# Designing a minibinder for a Colwellia response regulator receiver protein

A phenylalanine at the start of a helix marks the site studied here on a response regulator receiver protein from Colwellia. Beside it lie an acidic loop and a second helix bearing cysteines, a threonine and a tyrosine. All structures and binding outcomes below came from a structure prediction model, and none was measured.

Target sequence, possibly one domain of the protein: MIKVMLVDDSPVILSVIESIIRTEVKHDIELLPFLDPSLAKEKFLNISPDFVITDIDMPNVSGFELIEYIKSVASIPILAMSGSSFDDNCTDTILHCSTLYGADHKILKSELSEKFSELVTEIITTL

Starting binder, 65 residues: MFFPGMTIREFILLIRAYVQEQRALNGEEPSDEFTDAELRAGIDYIRRFLREEGPEAAFRRFLPQ

A model of the two together, with the target as the first chain:
């Protein structure tokens, strides 16, 4: 059983990712979704996930802050995701910066249906 | 570290503006393809600027209307 912490302030995105994992990823995953990055940060050490998937553009505690914190206390893979409805150049820079904060992988939300399951399977098999 | 009320998009726009300004000072052409070194320097500079001068000053300095 692989514990995956999933952080995104969009309930729709959480549902989409849960559905992709359930239907397309064959590994046994305990998915732990969080709408609130502050709560995810607070609960991180108690949960001790094997893998974190996090949005970047979130209010209060940014994905950059969350990534930086997680890397300061753990050595687990982090997949950063972002989607901007109107500014693709800004989105690319957001994801590039997330790798500088410590994200190991990145994905555009527009790519979830096409690329997410394969990327997640690859990350899990290299744990 | 972010200031309350600043969006990620605003922070990124400040960084991009800083990097483009540094390129101009070095005689380089503008580009949307940023290196790790440029972004690390931008992140460090903009975070320090925000801490010392605040977001209103940062917007005036790097994102004038």
């Amino acid at each position: 059983m692989i514990k995956v912490m999933l952080v995104d302030d969009s309930p729709v995105i959480l549902s989409v990712i849960e559905s992709i994992i359930r239907t397309e990823v064959k590994h046994d995953i305990e998915l732990l979704p969080f709408l609130d990055p502050s709560l995810a940060k607070e609960k991180f050490l108690n949960i001790s996930p094997d893998f974190v998937i996090t949005d970047i553009d979130m209010p209060n505690v940014s994905g950059f802050e969350l990534i930086e914190y997680i890397k300061s206390v753990a050595s687990i893979p982090i997949l950063a995701m972002s989607g901007s409805s109107f500014d693709d150049n800004c989105t690319d820079t957001i994801l590039h910066c997330s790798t500088l904060y410590g994200a190991d992988h990145k994905i555009l939300k527009s790519e979830l249906s096409e690329k997410f399951s394969e990327l997640v399977t690859e990350i899990i098999t290299t744990l | 570290m972010f200031f309350p009320g600043m969006t990620i998009r605003e922070f990124i726009l400040l960084i991009r503006a800083y990097v483009q300004e540094q390129r101009a000072l070095n005689g380089e052409e503008p580009s949307d393809e940023f290196t790790d070194a440029e972004l690390r320097a931008g992140i460090d500079y903009i975070r320090r600027f925000l801490r010392e001068e605040g977001p209103e000053a940062a917007f005036r300095r790097f994102l004038p209307q």

In the starting model, the binder's first helix placed Ile8, Phe11 and Ile12 against the target's Phe64, with Arg9 and Arg16 making polar contacts nearby. Its second helix met the target's His96, Cys97, Leu100 and Tyr101. Each candidate was made by mutating the best design so far and was compared with it.

## Candidate 1: F2W/I12K/D36S

With F2W/I12K/D36S, the modelled interaction became much weaker, and the starting design was retained. No reliable pose emerged. Previously, the binder's Phe2 had rested on the target's Ser62, and its Asp36 had hydrogen-bonded to the target's His96. Its Ile12 had packed against target residues Phe64, Cys90, Thr93, Ile94 and Cys97. Burying a charged lysine in that largely nonpolar patch was a plausible cause, but the three mutations could not be separated.

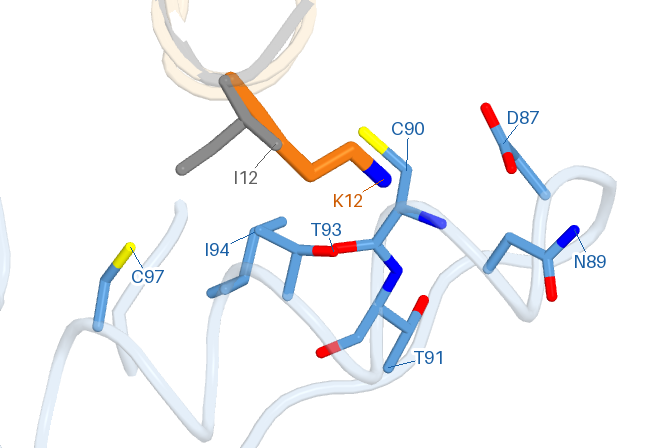
I12K laid onto the earlier pose near the target's Cys90, Thr93, Ile94 and Cys97, with the old side chain gray, the new one orange and target residues blue. The close-ups each come from a single predicted structure, whose polar contacts are dashed; only those that persist from model to model count as bonds in the text.

## Candidate 2: F2G

F2G left the score essentially unchanged and was not kept. This position in the binder's opening loop lost its packing on the target's Ser62, and glycine only grazed the target's Glu65. The aromatic ring apparently contributed little.

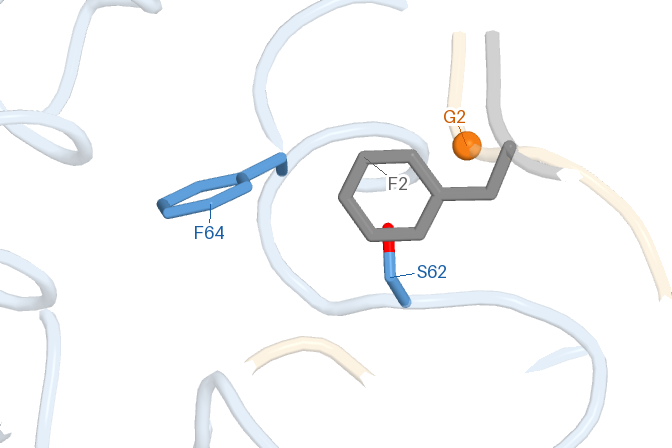
F2G near the target's Ser62 and Phe64.

## Candidate 3: F2W

Alone, F2W was neither superior nor inferior by the score, so Phe2 stayed. Tryptophan likewise exchanged the target's Ser62 for a faint contact with Glu65, while the binder's Arg16 lost its packing on the target's Asn89 and Asp32 its hydrogen bond there. This tolerance suggested that candidate 1 had suffered from I12K, D36S or the combination.

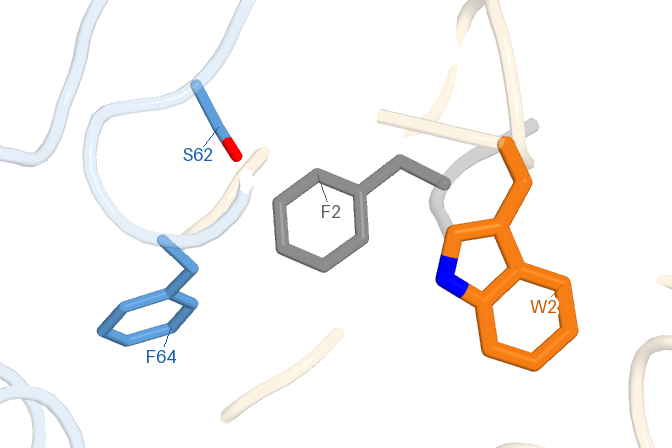
F2W near the target's Ser62 and Phe64.

## Candidate 4: I12V

I12V strengthened the modelled interaction and gave a new best design. Valine, one carbon smaller, kept the first helix packed on the target's Cys90, Thr93 and Ile94, but in this model no longer reached Phe64 or Cys97. Fewer contacts could not themselves explain the gain. Perhaps the smaller nonpolar group let the helices settle together more easily.

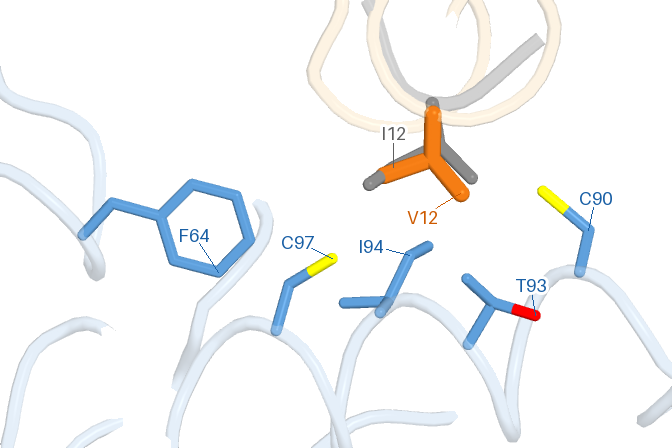
I12V among the target's Phe64, Cys90, Thr93, Ile94 and Cys97.

## Candidate 5: L14A

The score hardly responded to L14A, which was set aside. Although this position belonged to the binder's first helix, neither leucine nor alanine made a consistent contact with the target.

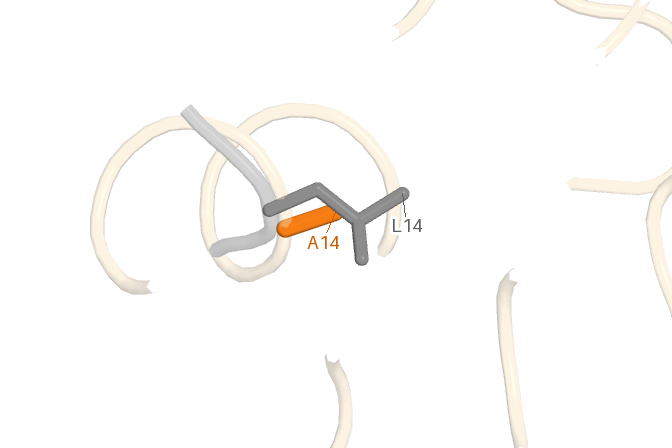
L14A, with no target residue close enough to be drawn.

## Candidate 6: F2H

F2H was superior by the score and joined I12V in the best design so far. In the preceding model, the backbone of the binder's Phe2 had hydrogen-bonded to the target's Glu65, whereas histidine only brushed that residue. A polar ring might suit an acidic neighbour, but the contacts did not account for the improvement.

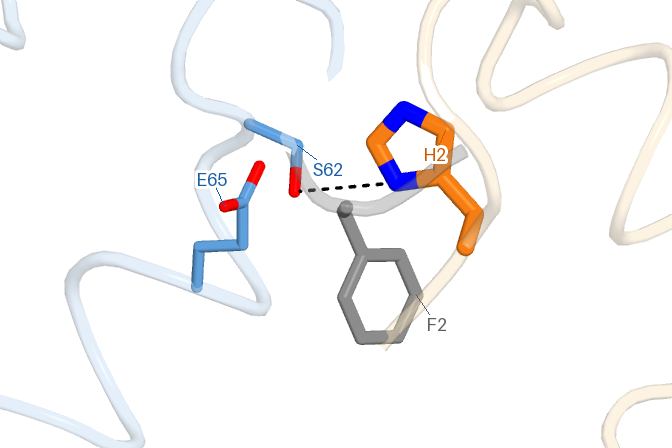
F2H near the target's Ser62 and Glu65, with the old binder laid onto the new pose.

## Candidate 7: F11I

After F11I, the modelled interaction was about as strong as before, and Phe11 was retained. Isoleucine in the first helix lost the ring's packing on the target's Phe64. Binder residues Val12, which had regained contact with Phe64, Arg16 and Leu39 also lost contacts. However, the binder's Met1 now packed on the target's Phe64 and made a backbone hydrogen bond to Ser62, while its His2 settled against Glu65. The opening loop may thus have compensated.

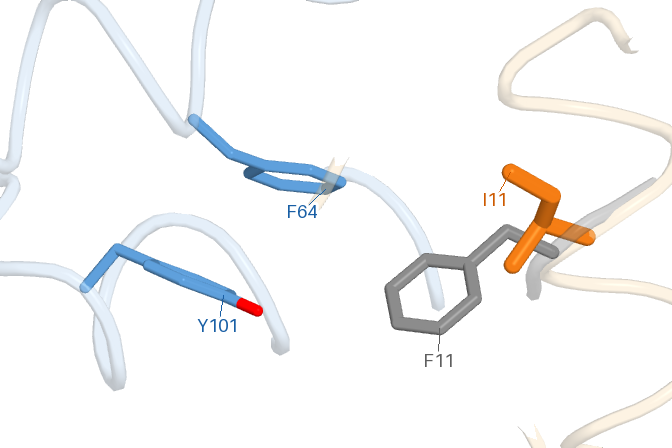
F11I near the target's Phe64 and Tyr101.

## Candidate 8: R16H

R16H was far inferior by the score and was discarded. From the binder's first helix, arginine had packed on the target's Asn89 and Thr93, hydrogen-bonding to the backbone of the former and also to the latter. Histidine scarcely reached Thr93. The binder's Leu13 and Leu39 also lost their packing on the target's Cys90 and Thr93, respectively. A short, rigid ring seemed unable to span the gap.

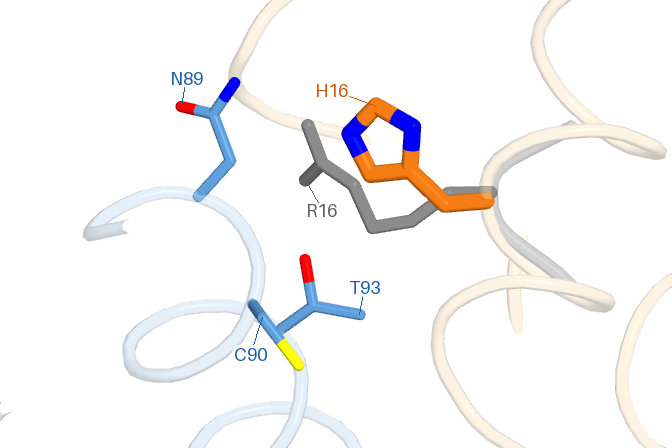
R16H beside the target's Asn89, Cys90 and Thr93.

## Candidate 9: R16M

The modelled interaction grew stronger with R16M, and this mutation was carried forward. Methionine packed on the target's Asn89, Cys90 and Thr93. Arginine's hydrogen bonds disappeared, as did one between the binder's Asp32 and the target's Asn89.

Together, the two substitutions suggested that this position needed reach and flexibility more than hydrogen bonding. Methionine offered both, without the cost of partly stripping water from a charged group.

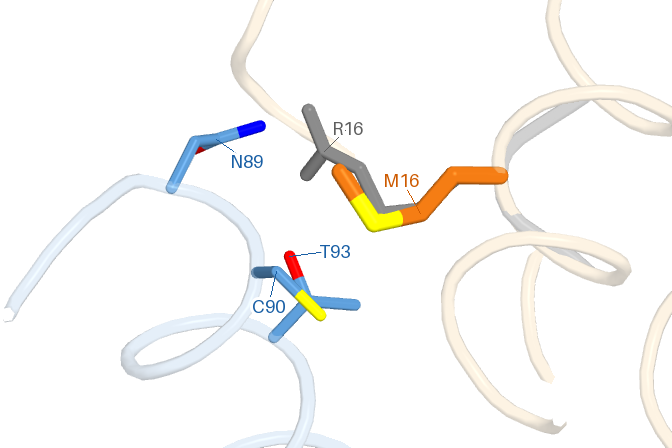
R16M beside the target's Asn89, Cys90 and Thr93.

## Candidate 10: E29P

E29P made no appreciable difference to the score and was not adopted. Proline removed a charge and restricted the backbone in the loop between the binder's first two helices, but neither residue steadily touched the target.

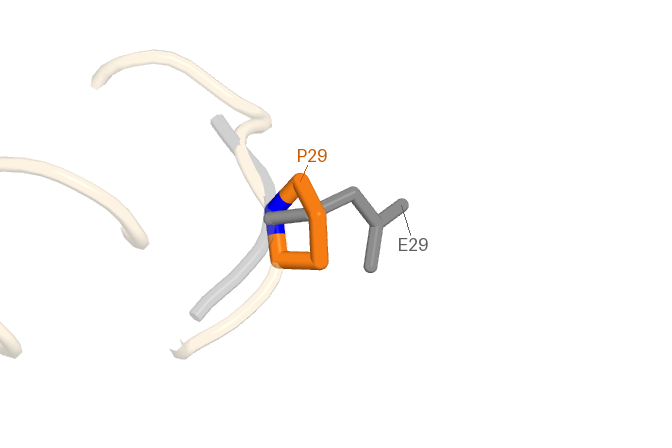
E29P, with no target residue close enough to be drawn.

## Candidate 11: F49Y

For F49Y, the modelled interaction again held level, leaving the best design so far unchanged. The added hydroxyl lay on the binder's second helix, at a position with no lasting target contact before or after.

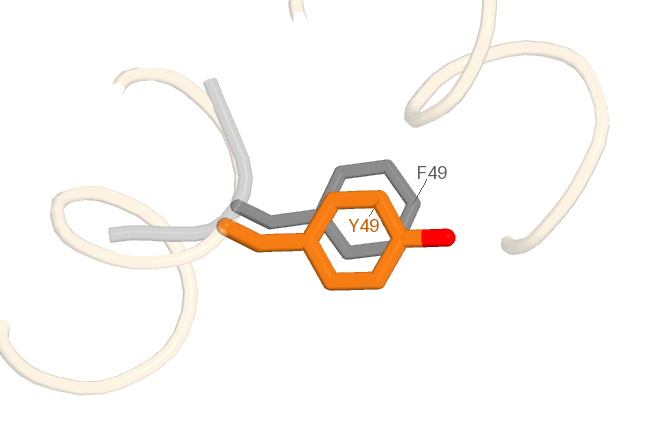
F49Y, with no target residue close enough to be drawn.

## Candidate 12: I8H/F34S/L39H

I8H/F34S/L39H weakened the modelled interaction sharply and was rejected. The model could no longer place the binder with confidence. Its Ile8 had packed on the target's Asp57, Ser62, Phe64 and Ile94, and its Leu39 on the target's Thr93, His96, Cys97 and Leu100. Phe34, in the binder's connecting loop, had touched the target only lightly. Putting polar rings at a nonpolar anchor in each helix probably disrupted packing, although no single mutation could be blamed.

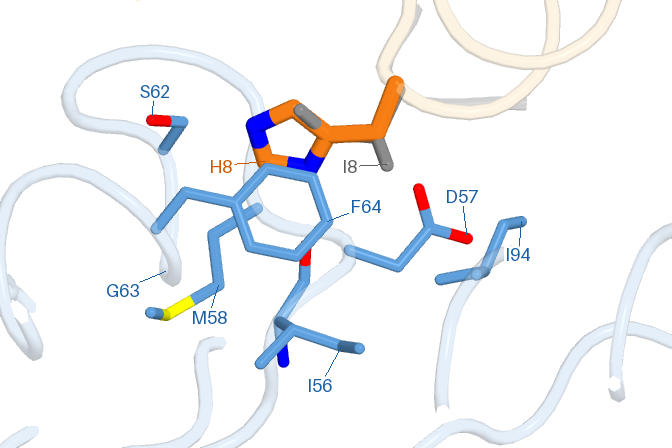
I8H near the target's Ile56, Asp57, Ser62, Phe64 and Ile94.

## Candidate 13: R9H

By the score, R9H was greatly inferior, so Arg9 remained. This first-helix arginine had packed on the target's Cys90 and formed a salt bridge with Asp88 (Asp87 in the starting model). Histidine packed on the target's Asp57, Cys90 and Ile94 but made no salt bridge, and the binder's Val12 lost contact with Cys90. Being shorter and mostly uncharged, histidine was probably a poor partner for the aspartates.

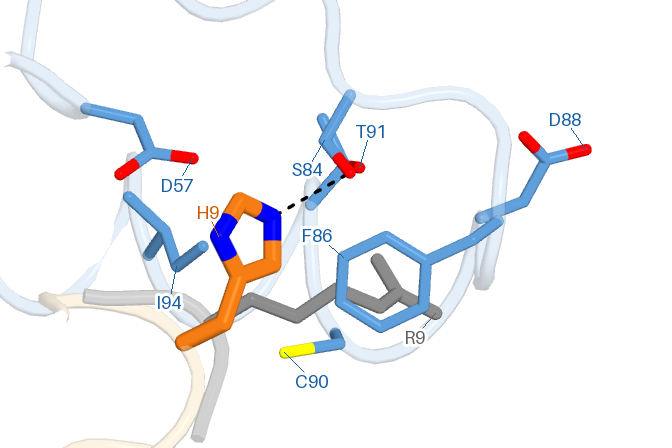
R9H near the target's Asp57, Asp88, Cys90 and Ile94.

## Candidate 14: H2S

H2S scored about level with the best design so far and was not retained. The binder's His2 had by now shifted to pack on the target's Asn60 and hydrogen-bond to its backbone. Serine made only glancing contact with the target's Asn60 and Glu65. The changing partners suggested a mobile loop with no strict need for histidine.

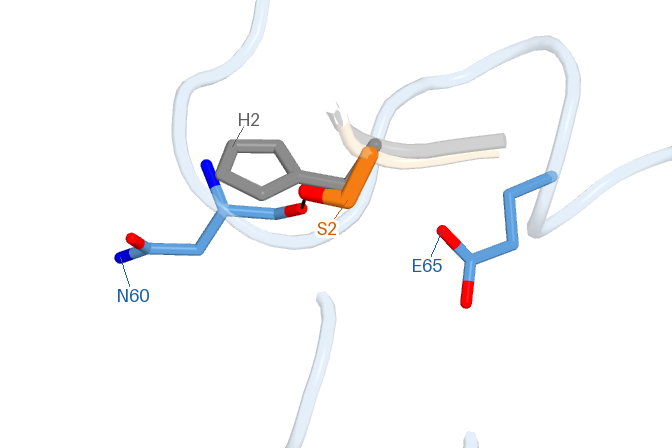
H2S near the target's Asn60 and Glu65.

## Candidate 15: I8L/I43L/R47E

A much weaker modelled interaction followed I8L/I43L/R47E, and all three were dropped. In the binder's first helix, Leu8 gained the target's Ile56 and kept Asp57 and Phe64, but lost Ser62 and Ile94. In its second helix, Leu43 packed on the target's Leu100 as well as Tyr101, and Glu47 hydrogen-bonded to Tyr101, which arginine had hardly touched. The binder's Met16 lost contact with the target's Asn89.

The new contacts were evidently not enough. Leucine's different branching may have unsettled the fit, or the charge reversal may have been costly, but neither was tested alone.

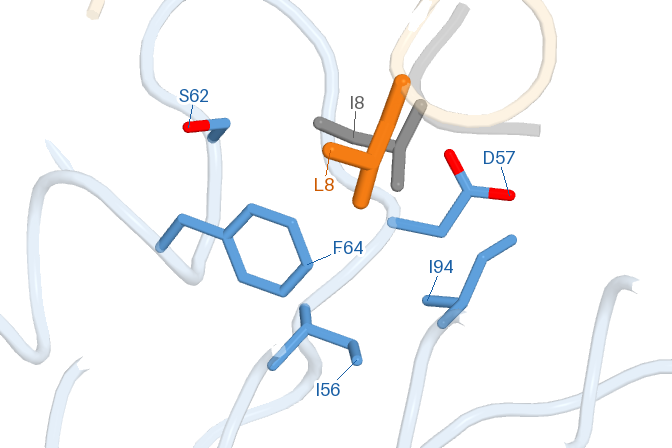
I8L among the target's Ile56, Asp57, Ser62, Phe64 and Ile94.

## Candidate 16: I8V/L14A/F49Y

I8V/L14A/F49Y proved superior by the score, and all three mutations were kept. The binder's Val8 retained the target's Asp57, Phe64 and Ile94 and exchanged Ser62 for Ile56. The binder's Phe3 also came to rest on the target's Phe64.

Ala14 and Tyr49 made no steady target contact, and each had been neutral in an earlier design. That pointed toward I8V, although it was never tested alone. Valine preserved isoleucine's branching next to the backbone with less bulk, which may have eased the fit.

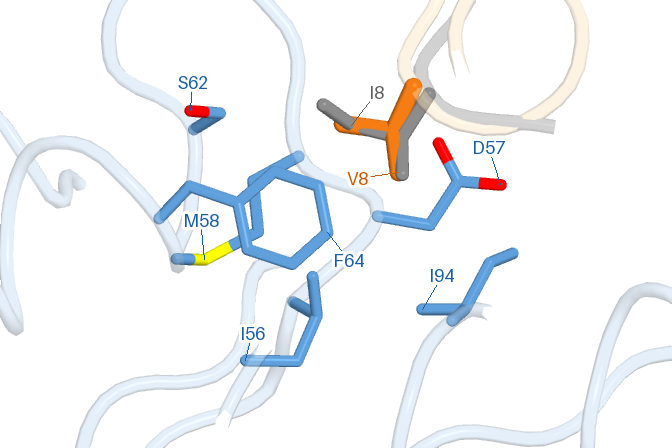
I8V among the target's Ile56, Asp57, Ser62, Phe64 and Ile94.

## The best design

Candidate 16 was the best overall, carrying F2H/I8V/I12V/L14A/R16M/F49Y. It was far superior to the starting design by the score, and its interface was predicted with confidence.

Final sequence: MHFPGMTVREFVLAIMAYVQEQRALNGEEPSDEFTDAELRAGIDYIRRYLREEGPEAAFRRFLPQ

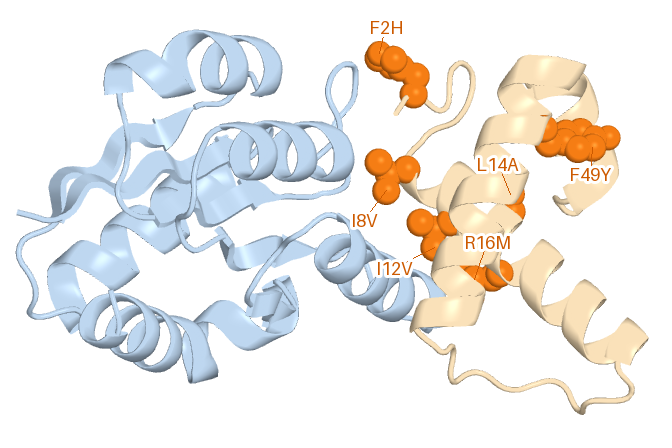
The final complex, with the target pale blue, the binder pale orange and side chains that differ from the start shown as orange spheres.

## What the target wanted from a binder

The predictions favored a closely fitted first helix. Compact nonpolar residues, valine in the best design, suited binder positions 8 and 12 against the target's Phe64 and Ile94, with position 12 also covering Cys90 and Thr93. Position 16 did best with a long, flexible, uncharged methionine across the target's Asn89, Cys90 and Thr93. Position 9 favored arginine, which could reach the target's Asp87 or Asp88.

On the second helix, the best design kept Asp36 hydrogen-bonded to the target's His96, Leu39 packed from Thr93 to Leu100, and Ile43 against Tyr101. These binder positions were changed only in combinations, so their individual requirements remained uncertain. Binder positions 2, 11, 14, 29 and 49 tolerated the changes tried singly, with a gain for histidine over phenylalanine at position 2.

The predictions argued against histidine at binder positions 9 and 16 and, less directly, against polar or charged side chains at 8, 12 and 39. At this site, they favored side chains of the right size, reach and charge over those that merely added contacts.